# Side-chain swaps in a minibinder against a Streptomyces integrase

How does a small protein settle onto a surface where charged and greasy groups lie side by side? This site on a Streptomyces integrase is mostly helical and mixes arginines with acids, small residues and exposed aromatic rings. Any partner must make up for the water it strips from them. All structures and binding effects here are computed, not measured, and may be mistaken.

Target sequence: MSPGERSERTRNGYAKDWAVWSAFCAETGLPLSAVTSSSLVRFVEWLWTQPGWTDGTRTAPSTIDRRLAGTVVTARTEHGVTVERNVARDARRRLRQLVEQMEDSAETRGRGPWPW

Starting binder, 94 residues: MSFKKLSKKEREDYLEELLDSALEELEDAIKKSKDEKKRKELKKHAKELRKAYEEAKKAGLDDKSSEIILEALADFAEGKMKPSKVIKKIEELI

Modelled complex:
Amino acid sequence: MSPGERSERTRNGYAKDWAVWSAFCAETGLPLSAVTSSSLVRFVEWLWTQPGWTDGTRTAPSTIDRRLAGTVVTARTEHGVTVERNVARDARRRLRQLVEQMEDSAETRGRGPWPW
Amino acid sequence: MSFKKLSKKEREDYLEELLDSALEELEDAIKKSKDEKKRKELKKHAKELRKAYEEAKKAGLDDKSSEIILEALADFAEGKMKPSKVIKKIEELI
């Protein structure tokens, strides 16, 4: 994989993030500009219910993290929404809660130490 | 609506959202750790991560540097990279 290829994937990820936010807004009746702490928490919960690429899997937590970042940045830079830096903090906390709840219920995988 | 290459400001904003995510995850790990030595180590890593990013930002974040930081933070978010390695990759850009 070349350096240029990785850079292009990163840039293209923004377009996909906003499209996913748009789908969420369409389903919930929220305006696209409603990028708020509470709406981002709802967005995380909605994303958590979405299937992953492989049948029977969940959307990866790192993907949800990227969706949040992409939504906030795109709203601020492309759509003129005033979005404070910490607007996604509660949503990221909700994501961590969901991950922790899943790991606690998965006894056979064990609760290995944090990799760090 | 059109898609475009990220501006310097867009890159910095995106990196800082992911940095905030990493720092918040470290803070959560600190709160949950029962081991005082581990808590101190994680607190040190959180300080070093923020400092490394701010120094790299002062040095000037070009496209390549921004991509390296982005990938390190993404790997951290996926559990593929330890905080110390993320910090080292960022410090190498200074």
């Amino acid at each position: 994989m070349s350096p240029g290829e990785r850079s292009e994937r990163t840039r293209n990820g923004y377009a996909k993030d906003w499209a996913v936010w748009s789908a969420f807004c369409a389903e919930t009746g929220l305006p696209l500009s409603a990028v708020t702490s509470s709406s981002l928490v709802r967005f995380v919960e909605w994303l958590w219910t979405q299937p992953g690429w492989t049948d029977g899997t969940r959307t990866a937590p790192s993907t949800i993290d990227r969706r949040l970042a992409g939504t906030v940045v795109t709203a601020r830079t492309e759509h003129g929404v005033t979005v404070e830096r910490n607007v996604a903090r509660d949503a990221r906390r909700r994501l961590r809660q969901l991950v922790e709840q899943m790991e606690d219920s998965a006894e056979t995988r064990g609760r290995g130490p944090w990799p760090w | 609506m059109s898609f475009k290459k990220l501006s310097k400001k867009e890159r910095e904003d995106y990196l800082e959202e992911l940095l905030d995510s990493a720092l918040e995850e470290l803070e959560d790990a600190i709160k949950k750790s029962k081991d005082e030595k581990k808590r101190k180590e994680l607190k040190k890593h959180a300080k070093e991560l923020r400092k490394a990013y701010e120094e790299a930002k002062k040095a000037g974040l070009d496209d390549k540097s921004s991509e390296i930081i982005l990938e390190a933070l993404a790997d951290f978010a996926e559990g593929k990279m330890k905080p110390s390695k993320v910090i080292k990759k960022i410090e190498e850009l200074i």

Each step makes one or more swaps in the parent sequence, meaning the best design so far.

Step 1. Here's what E17R does to this binder: it sharply lowers predicted affinity. In the parent, E17 of the first helix rests against target A69 and V72 and forms salt bridges with R76 and R92. The variant has no reliable docked structure, plausibly because a positive charge now faces two arginines.

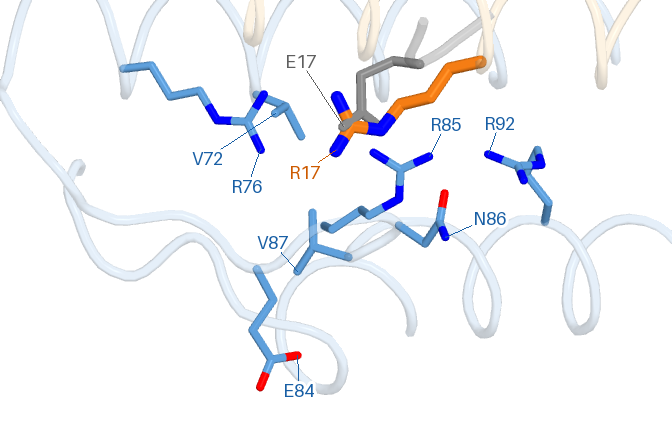
E17R near target V72, R76 and R92, with the old side chain gray, the new one orange and target residues blue. Only one of the repeated predictions is pictured each time, with dashes for its possible hydrogen bonds; the text goes by what most predictions agree on, which may be fewer bonds.

Step 2. The next variant is K5P+F76Y, and the computed verdict is strongly destabilizing for binding. Binder loop residue K5 lies against the like-charged target R11, and F76, in the third helix, against target W116. Neither replacement keeps a lasting contact. Despite new contacts elsewhere, binder E25, L26 and A29 also leave W116, which may explain the drop.

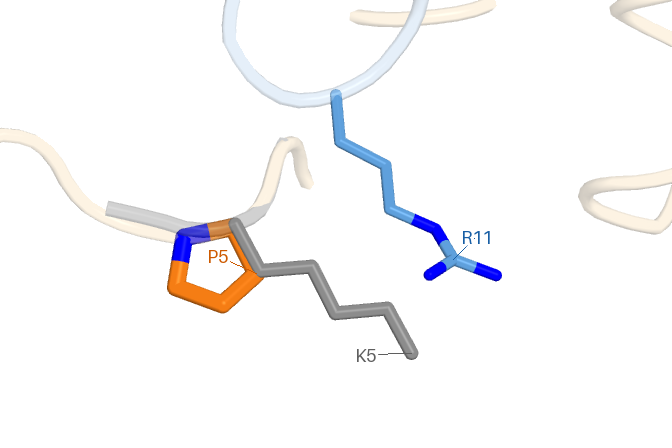
K5P beside target R11.

Step 3. Against the target, the L26V+P83R form is predicted to perform far worse than the parent. L26 in the first helix and P83 in the fourth both flank target W116. The shorter valine loses touch, the arginine only grazes the ring, and binder A29 and K82 let go too. The tryptophan seems to need a close-fitting cradle.

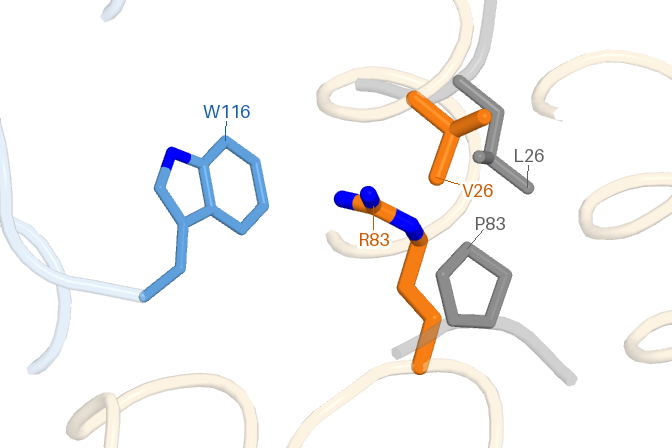
L26V and P83R around target W116.

Step 4. The binder with S21D+M81F is expected to underperform the parent by a wide margin. Binder S21 hydrogen-bonds to target D65, while loop residue M81 just brushes target W116. The variant cannot be placed with confidence. Setting one carboxylate against another is a likely cause, though the bulky phenylalanine could contribute.

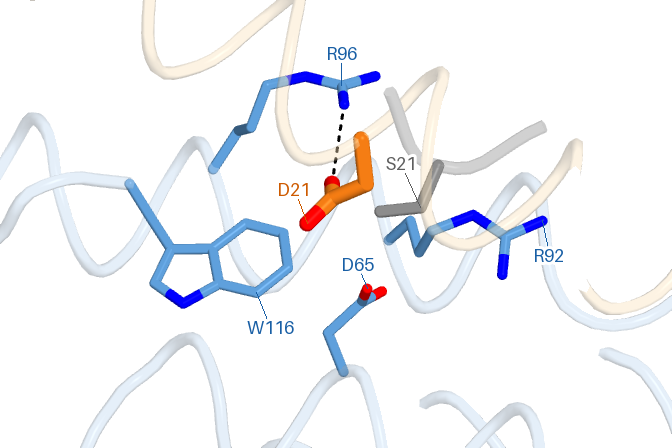
S21D with target D65, R92, R96 and W116.

Step 5. With E67L+E71Y, the binder may well hold the target less avidly, as modelled. In its third helix, E67 touches target R6 and hydrogen-bonds to T10, whereas E71 has no regular partner. Neither new side chain engages the target, so the swaps appear to give up a polar contact without adding packing.

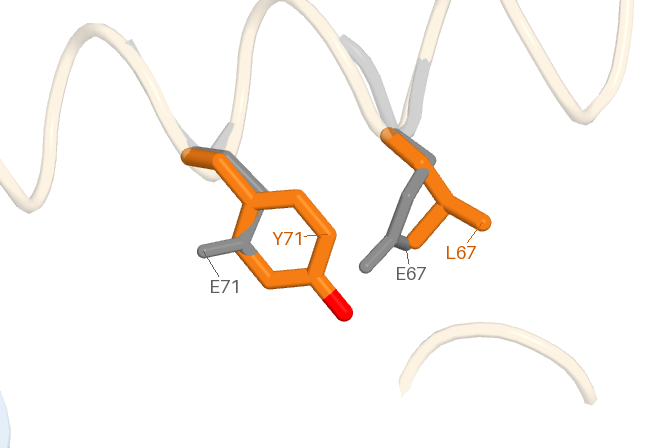
E67L and E71Y, with the old binder laid onto the new pose and no target residue close enough to draw.

Step 6. Our model suggests that E17K+L18K severely hinders recognition of the target. Lysines replace the acid that pairs with target R76 and R92 and the leucine that covers target A69. No dependable pose emerges. Charge reversal probably matters again, and burying a lysine against alanine could add to the cost.

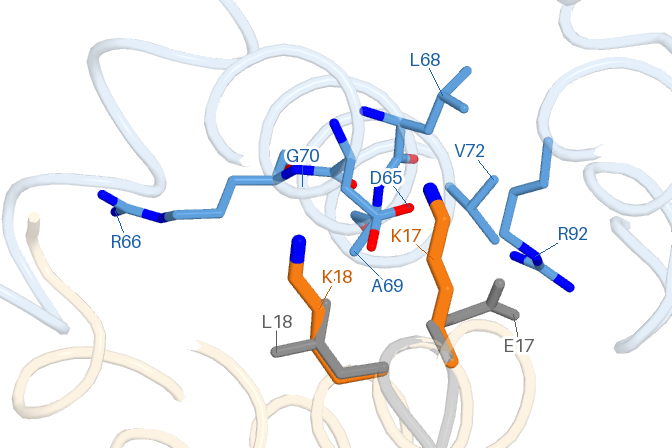
E17K and L18K laid onto the earlier design's pose, near target A69, V72 and R92.

Step 7. Here's what K32D+P83I does: it lowers predicted affinity. Binder K32 forms a salt bridge with target E100, where D32 meets its own charge. I83 still lies against target W116 and adds a backbone hydrogen bond to P115, but binder L26 and K82 lose the tryptophan. Repulsion and looser packing could both outweigh the gains, which include a bridge from binder D28 to target R96.

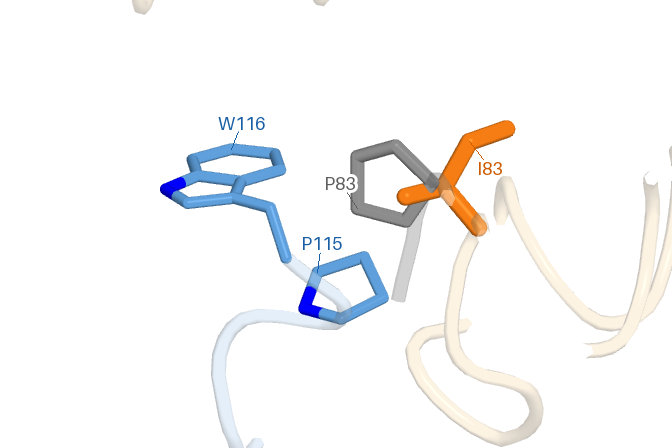
P83I beside target P115 and W116.

Step 8. For E17N, the computed verdict is strongly destabilizing for binding. Asparagine is shorter than glutamate and uncharged, so it cannot reproduce the salt bridges to target R76 and R92, and the docking becomes uncertain. Merely avoiding positive charge at this position is apparently not enough.

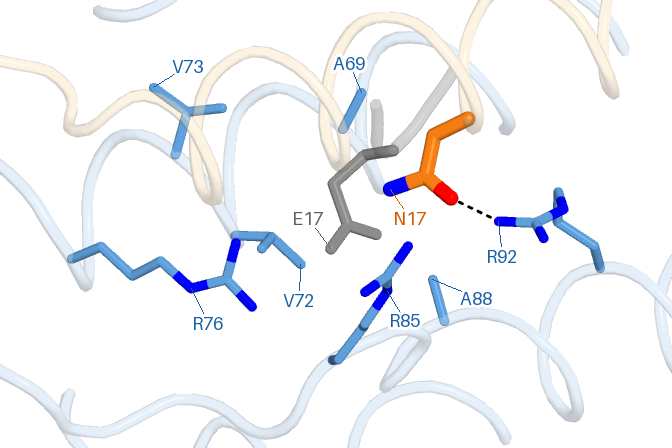
E17N among target A69, V72, R76 and R92.

Step 9. The L6M form is predicted to perform better than the parent. Leucine and methionine both lean from the binder's opening loop onto target Y14, and binder E10 gains contact with target V73. The flexible, unbranched methionine may let this end settle more snugly. L6M is carried forward.

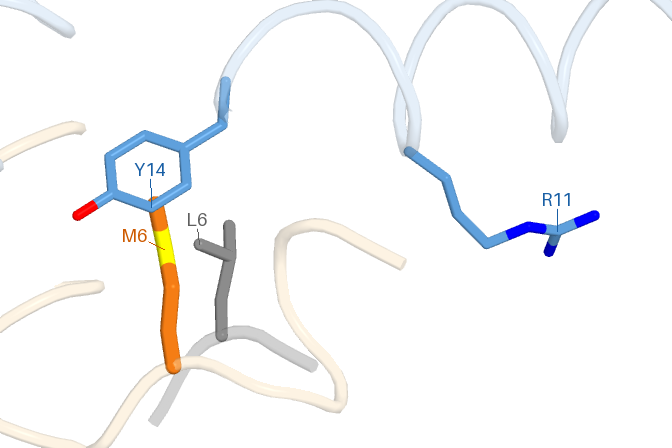
L6M next to target R11 and Y14.

Step 10. The binder with D20H is expected to fall far short of the parent. D20, on the first helix, pairs with target R85, whereas histidine makes only a glancing contact with R92. The bridge between binder D13 and target R76 also disappears. This arginine-rich stretch seems to call for a true negative charge.

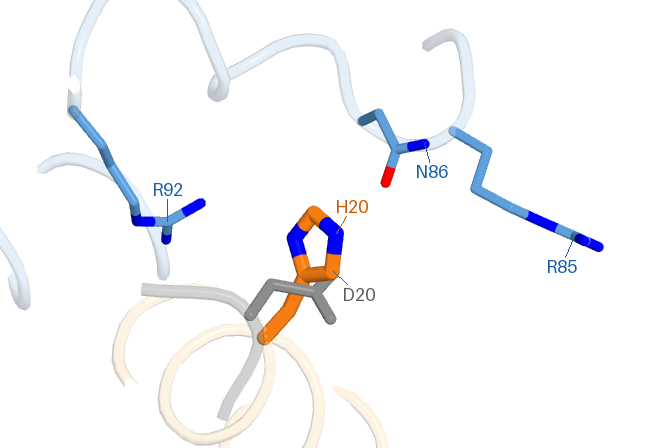
D20H near target R85 and R92.

Step 11. With L23V+A74M, the binder may well bind more avidly, according to the prediction. Neither leucine nor valine at binder position 23 has a lasting target contact. In the third helix, A74 skims target S62 and R66, and M74 skims only R66. Binder D28 gains contact with target R96, while binder E78 loses its hydrogen bond to target S62. These shifts do not explain the improvement. Both swaps join the parent sequence.

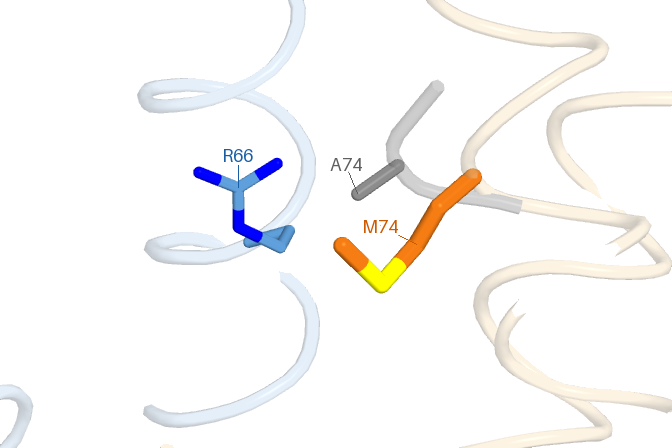
A74M beside target R66.

Step 12. Our model suggests that E78Q+P83I hinders recognition. Binder residue 78 only brushes target S62, as either acid or amide. P83, however, sits against target W116, and isoleucine here does not. That loss is a plausible cause, though position 83 is never changed alone.

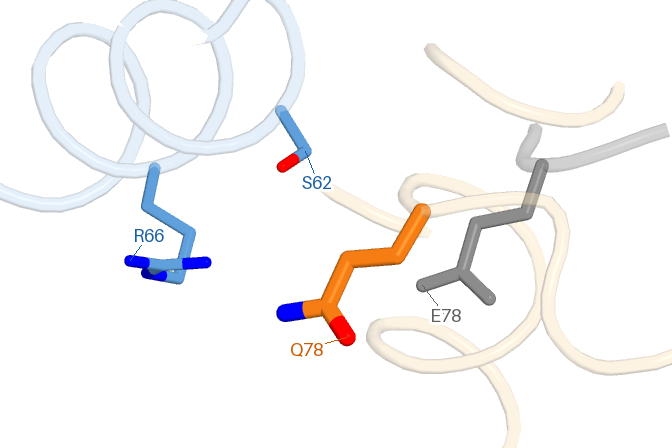
E78Q near target S62 and R66.

Step 13. Here's what K5G+E10Y does: it raises predicted affinity. Binder position 5 has no regular target contact in this parent or the variant. Binder E10 touches target V73 and T77 and hydrogen-bonds to T77, but sits near the like-charged target E78. Tyrosine removes that repulsion, spreads over target Y14, V73, T74 and T77, and hydrogen-bonds to T74. This broader fit is the likelier source of the gain, which comes even as binder A29 and L42 leave target W116. Both swaps are kept.

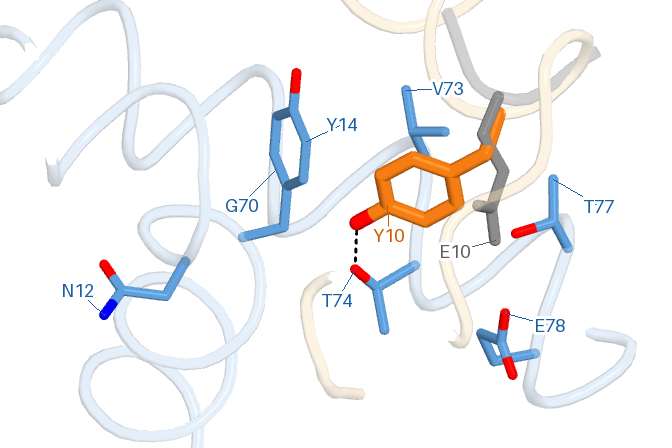
E10Y against target Y14, V73, T74, T77 and E78.

Step 14. For Y10I+D75E, the computed verdict is destabilizing for binding. Isoleucine still reaches target Y14 and T77 but gives up V73, T74 and the hydrogen bond. Neither acid at binder position 75 engages the target, which points to the lost ring and hydroxyl as the cause.

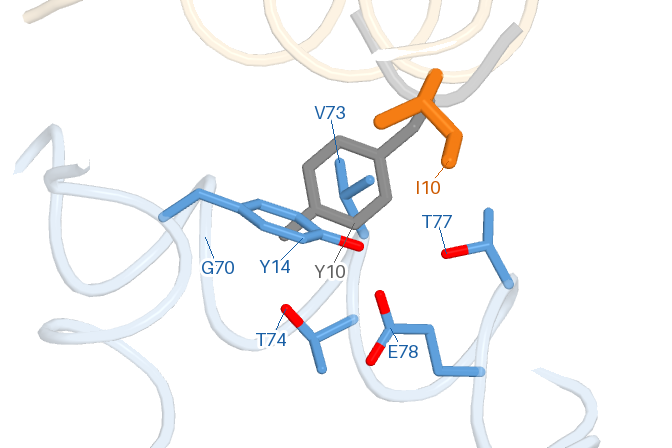
Y10I facing target Y14, V73, T74 and T77.

Step 15. The E17P form is predicted to perform far worse than the parent, in which E17 lies on target A69 and V72 and pairs with R92. No trustworthy complex results. Proline removes the carboxylate, like every other replacement here, and may also kink the helix.

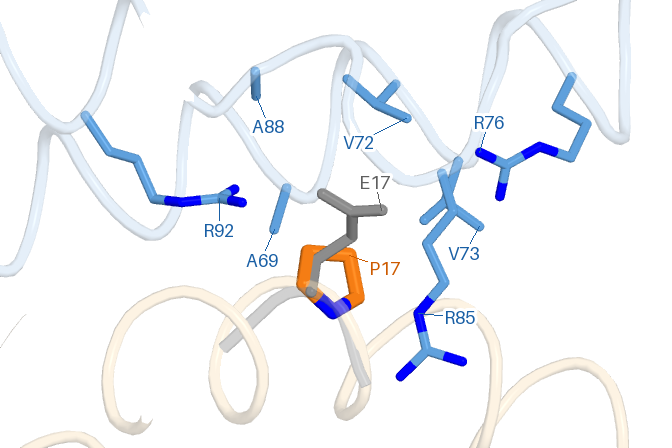
E17P laid onto the earlier design's pose, near target A69, V72 and R92.

Step 16. The binder with M1S+F3L is expected to roughly match the parent. M1 grazes target E78, S1 instead grazes target T10, and binder position 3 stays free in both. The tip of the chain seems to contribute little, and the parent stands.

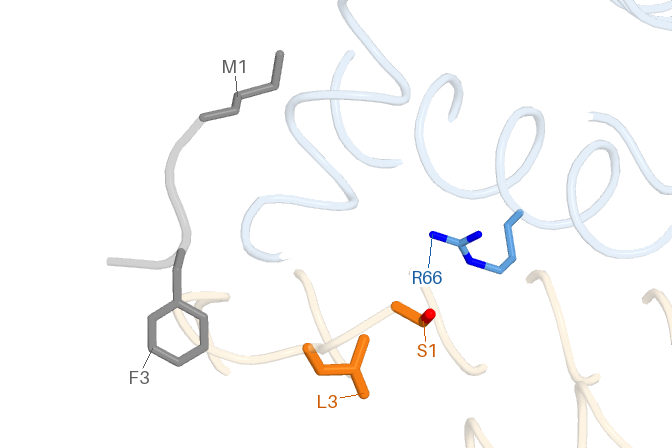
M1S and F3L, with the old binder laid onto the new pose and target R66 drawn.

Step 17. With E25N+M74A, the binder may well bind about as before, by the same computation. Binder residue 25 trades packing against target W116 for a hydrogen bond to R96. M74, which in this parent rests on target S62 and R66, shrinks to an alanine that hardly reaches them. New contacts, including a bridge from binder D28 to target R96, may compensate, or the methionine may matter little. The parent is retained.

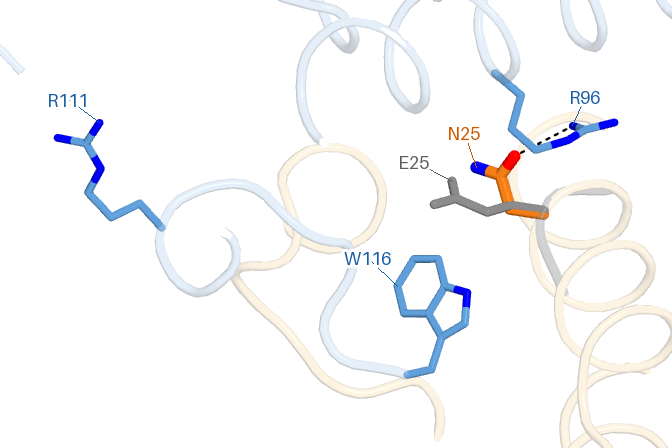
E25N near target R96, R111 and W116.

The best design overall comes from step 13 and carries K5G+L6M+E10Y+L23V+A74M. It is predicted to bind far better than the starting binder, with a confidently modelled interface.

Final sequence: MSFKGMSKKYREDYLEELLDSAVEELEDAIKKSKDEKKRKELKKHAKELRKAYEEAKKAGLDDKSSEIILEALMDFAEGKMKPSKVIKKIEELI

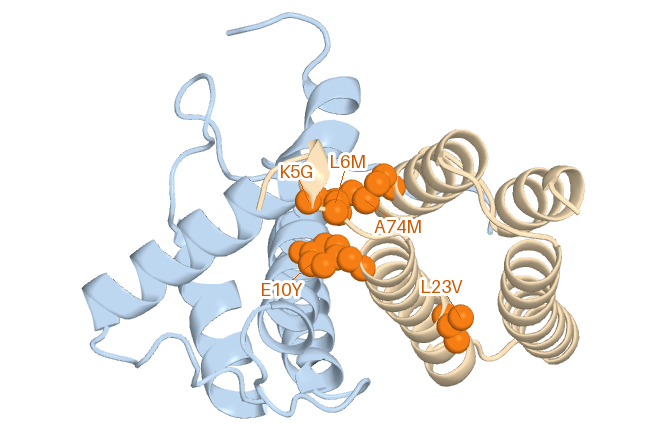
The final complex, with the target pale blue, the binder pale orange and side chains that differ from the start as orange spheres.

The predictions favor an acidic first helix facing the target's arginines. Binder E17, paired with target R92, and D20, paired with R85, have the clearest support, since each suffers badly when swapped alone. Binder D13, E16 and E24 extend that network. Where the target is acidic, the favored partners are different: binder S21 for a hydrogen bond to D65, and K32 for a salt bridge to E100.

Packing completes the interface at both ends. The target patch of Y14, V73, T74 and T77 appears to suit an aromatic ring with a hydroxyl at binder position 10, with methionine at position 6 alongside. Target W116 favors a nonpolar cradle of binder L26, F76 and P83, although the evidence comes from paired swaps. The changes to avoid, on these predictions, are neutralizing or reversing the central acids, placing carboxylates opposite target D65 or E100, and loosening the fit around the tryptophan.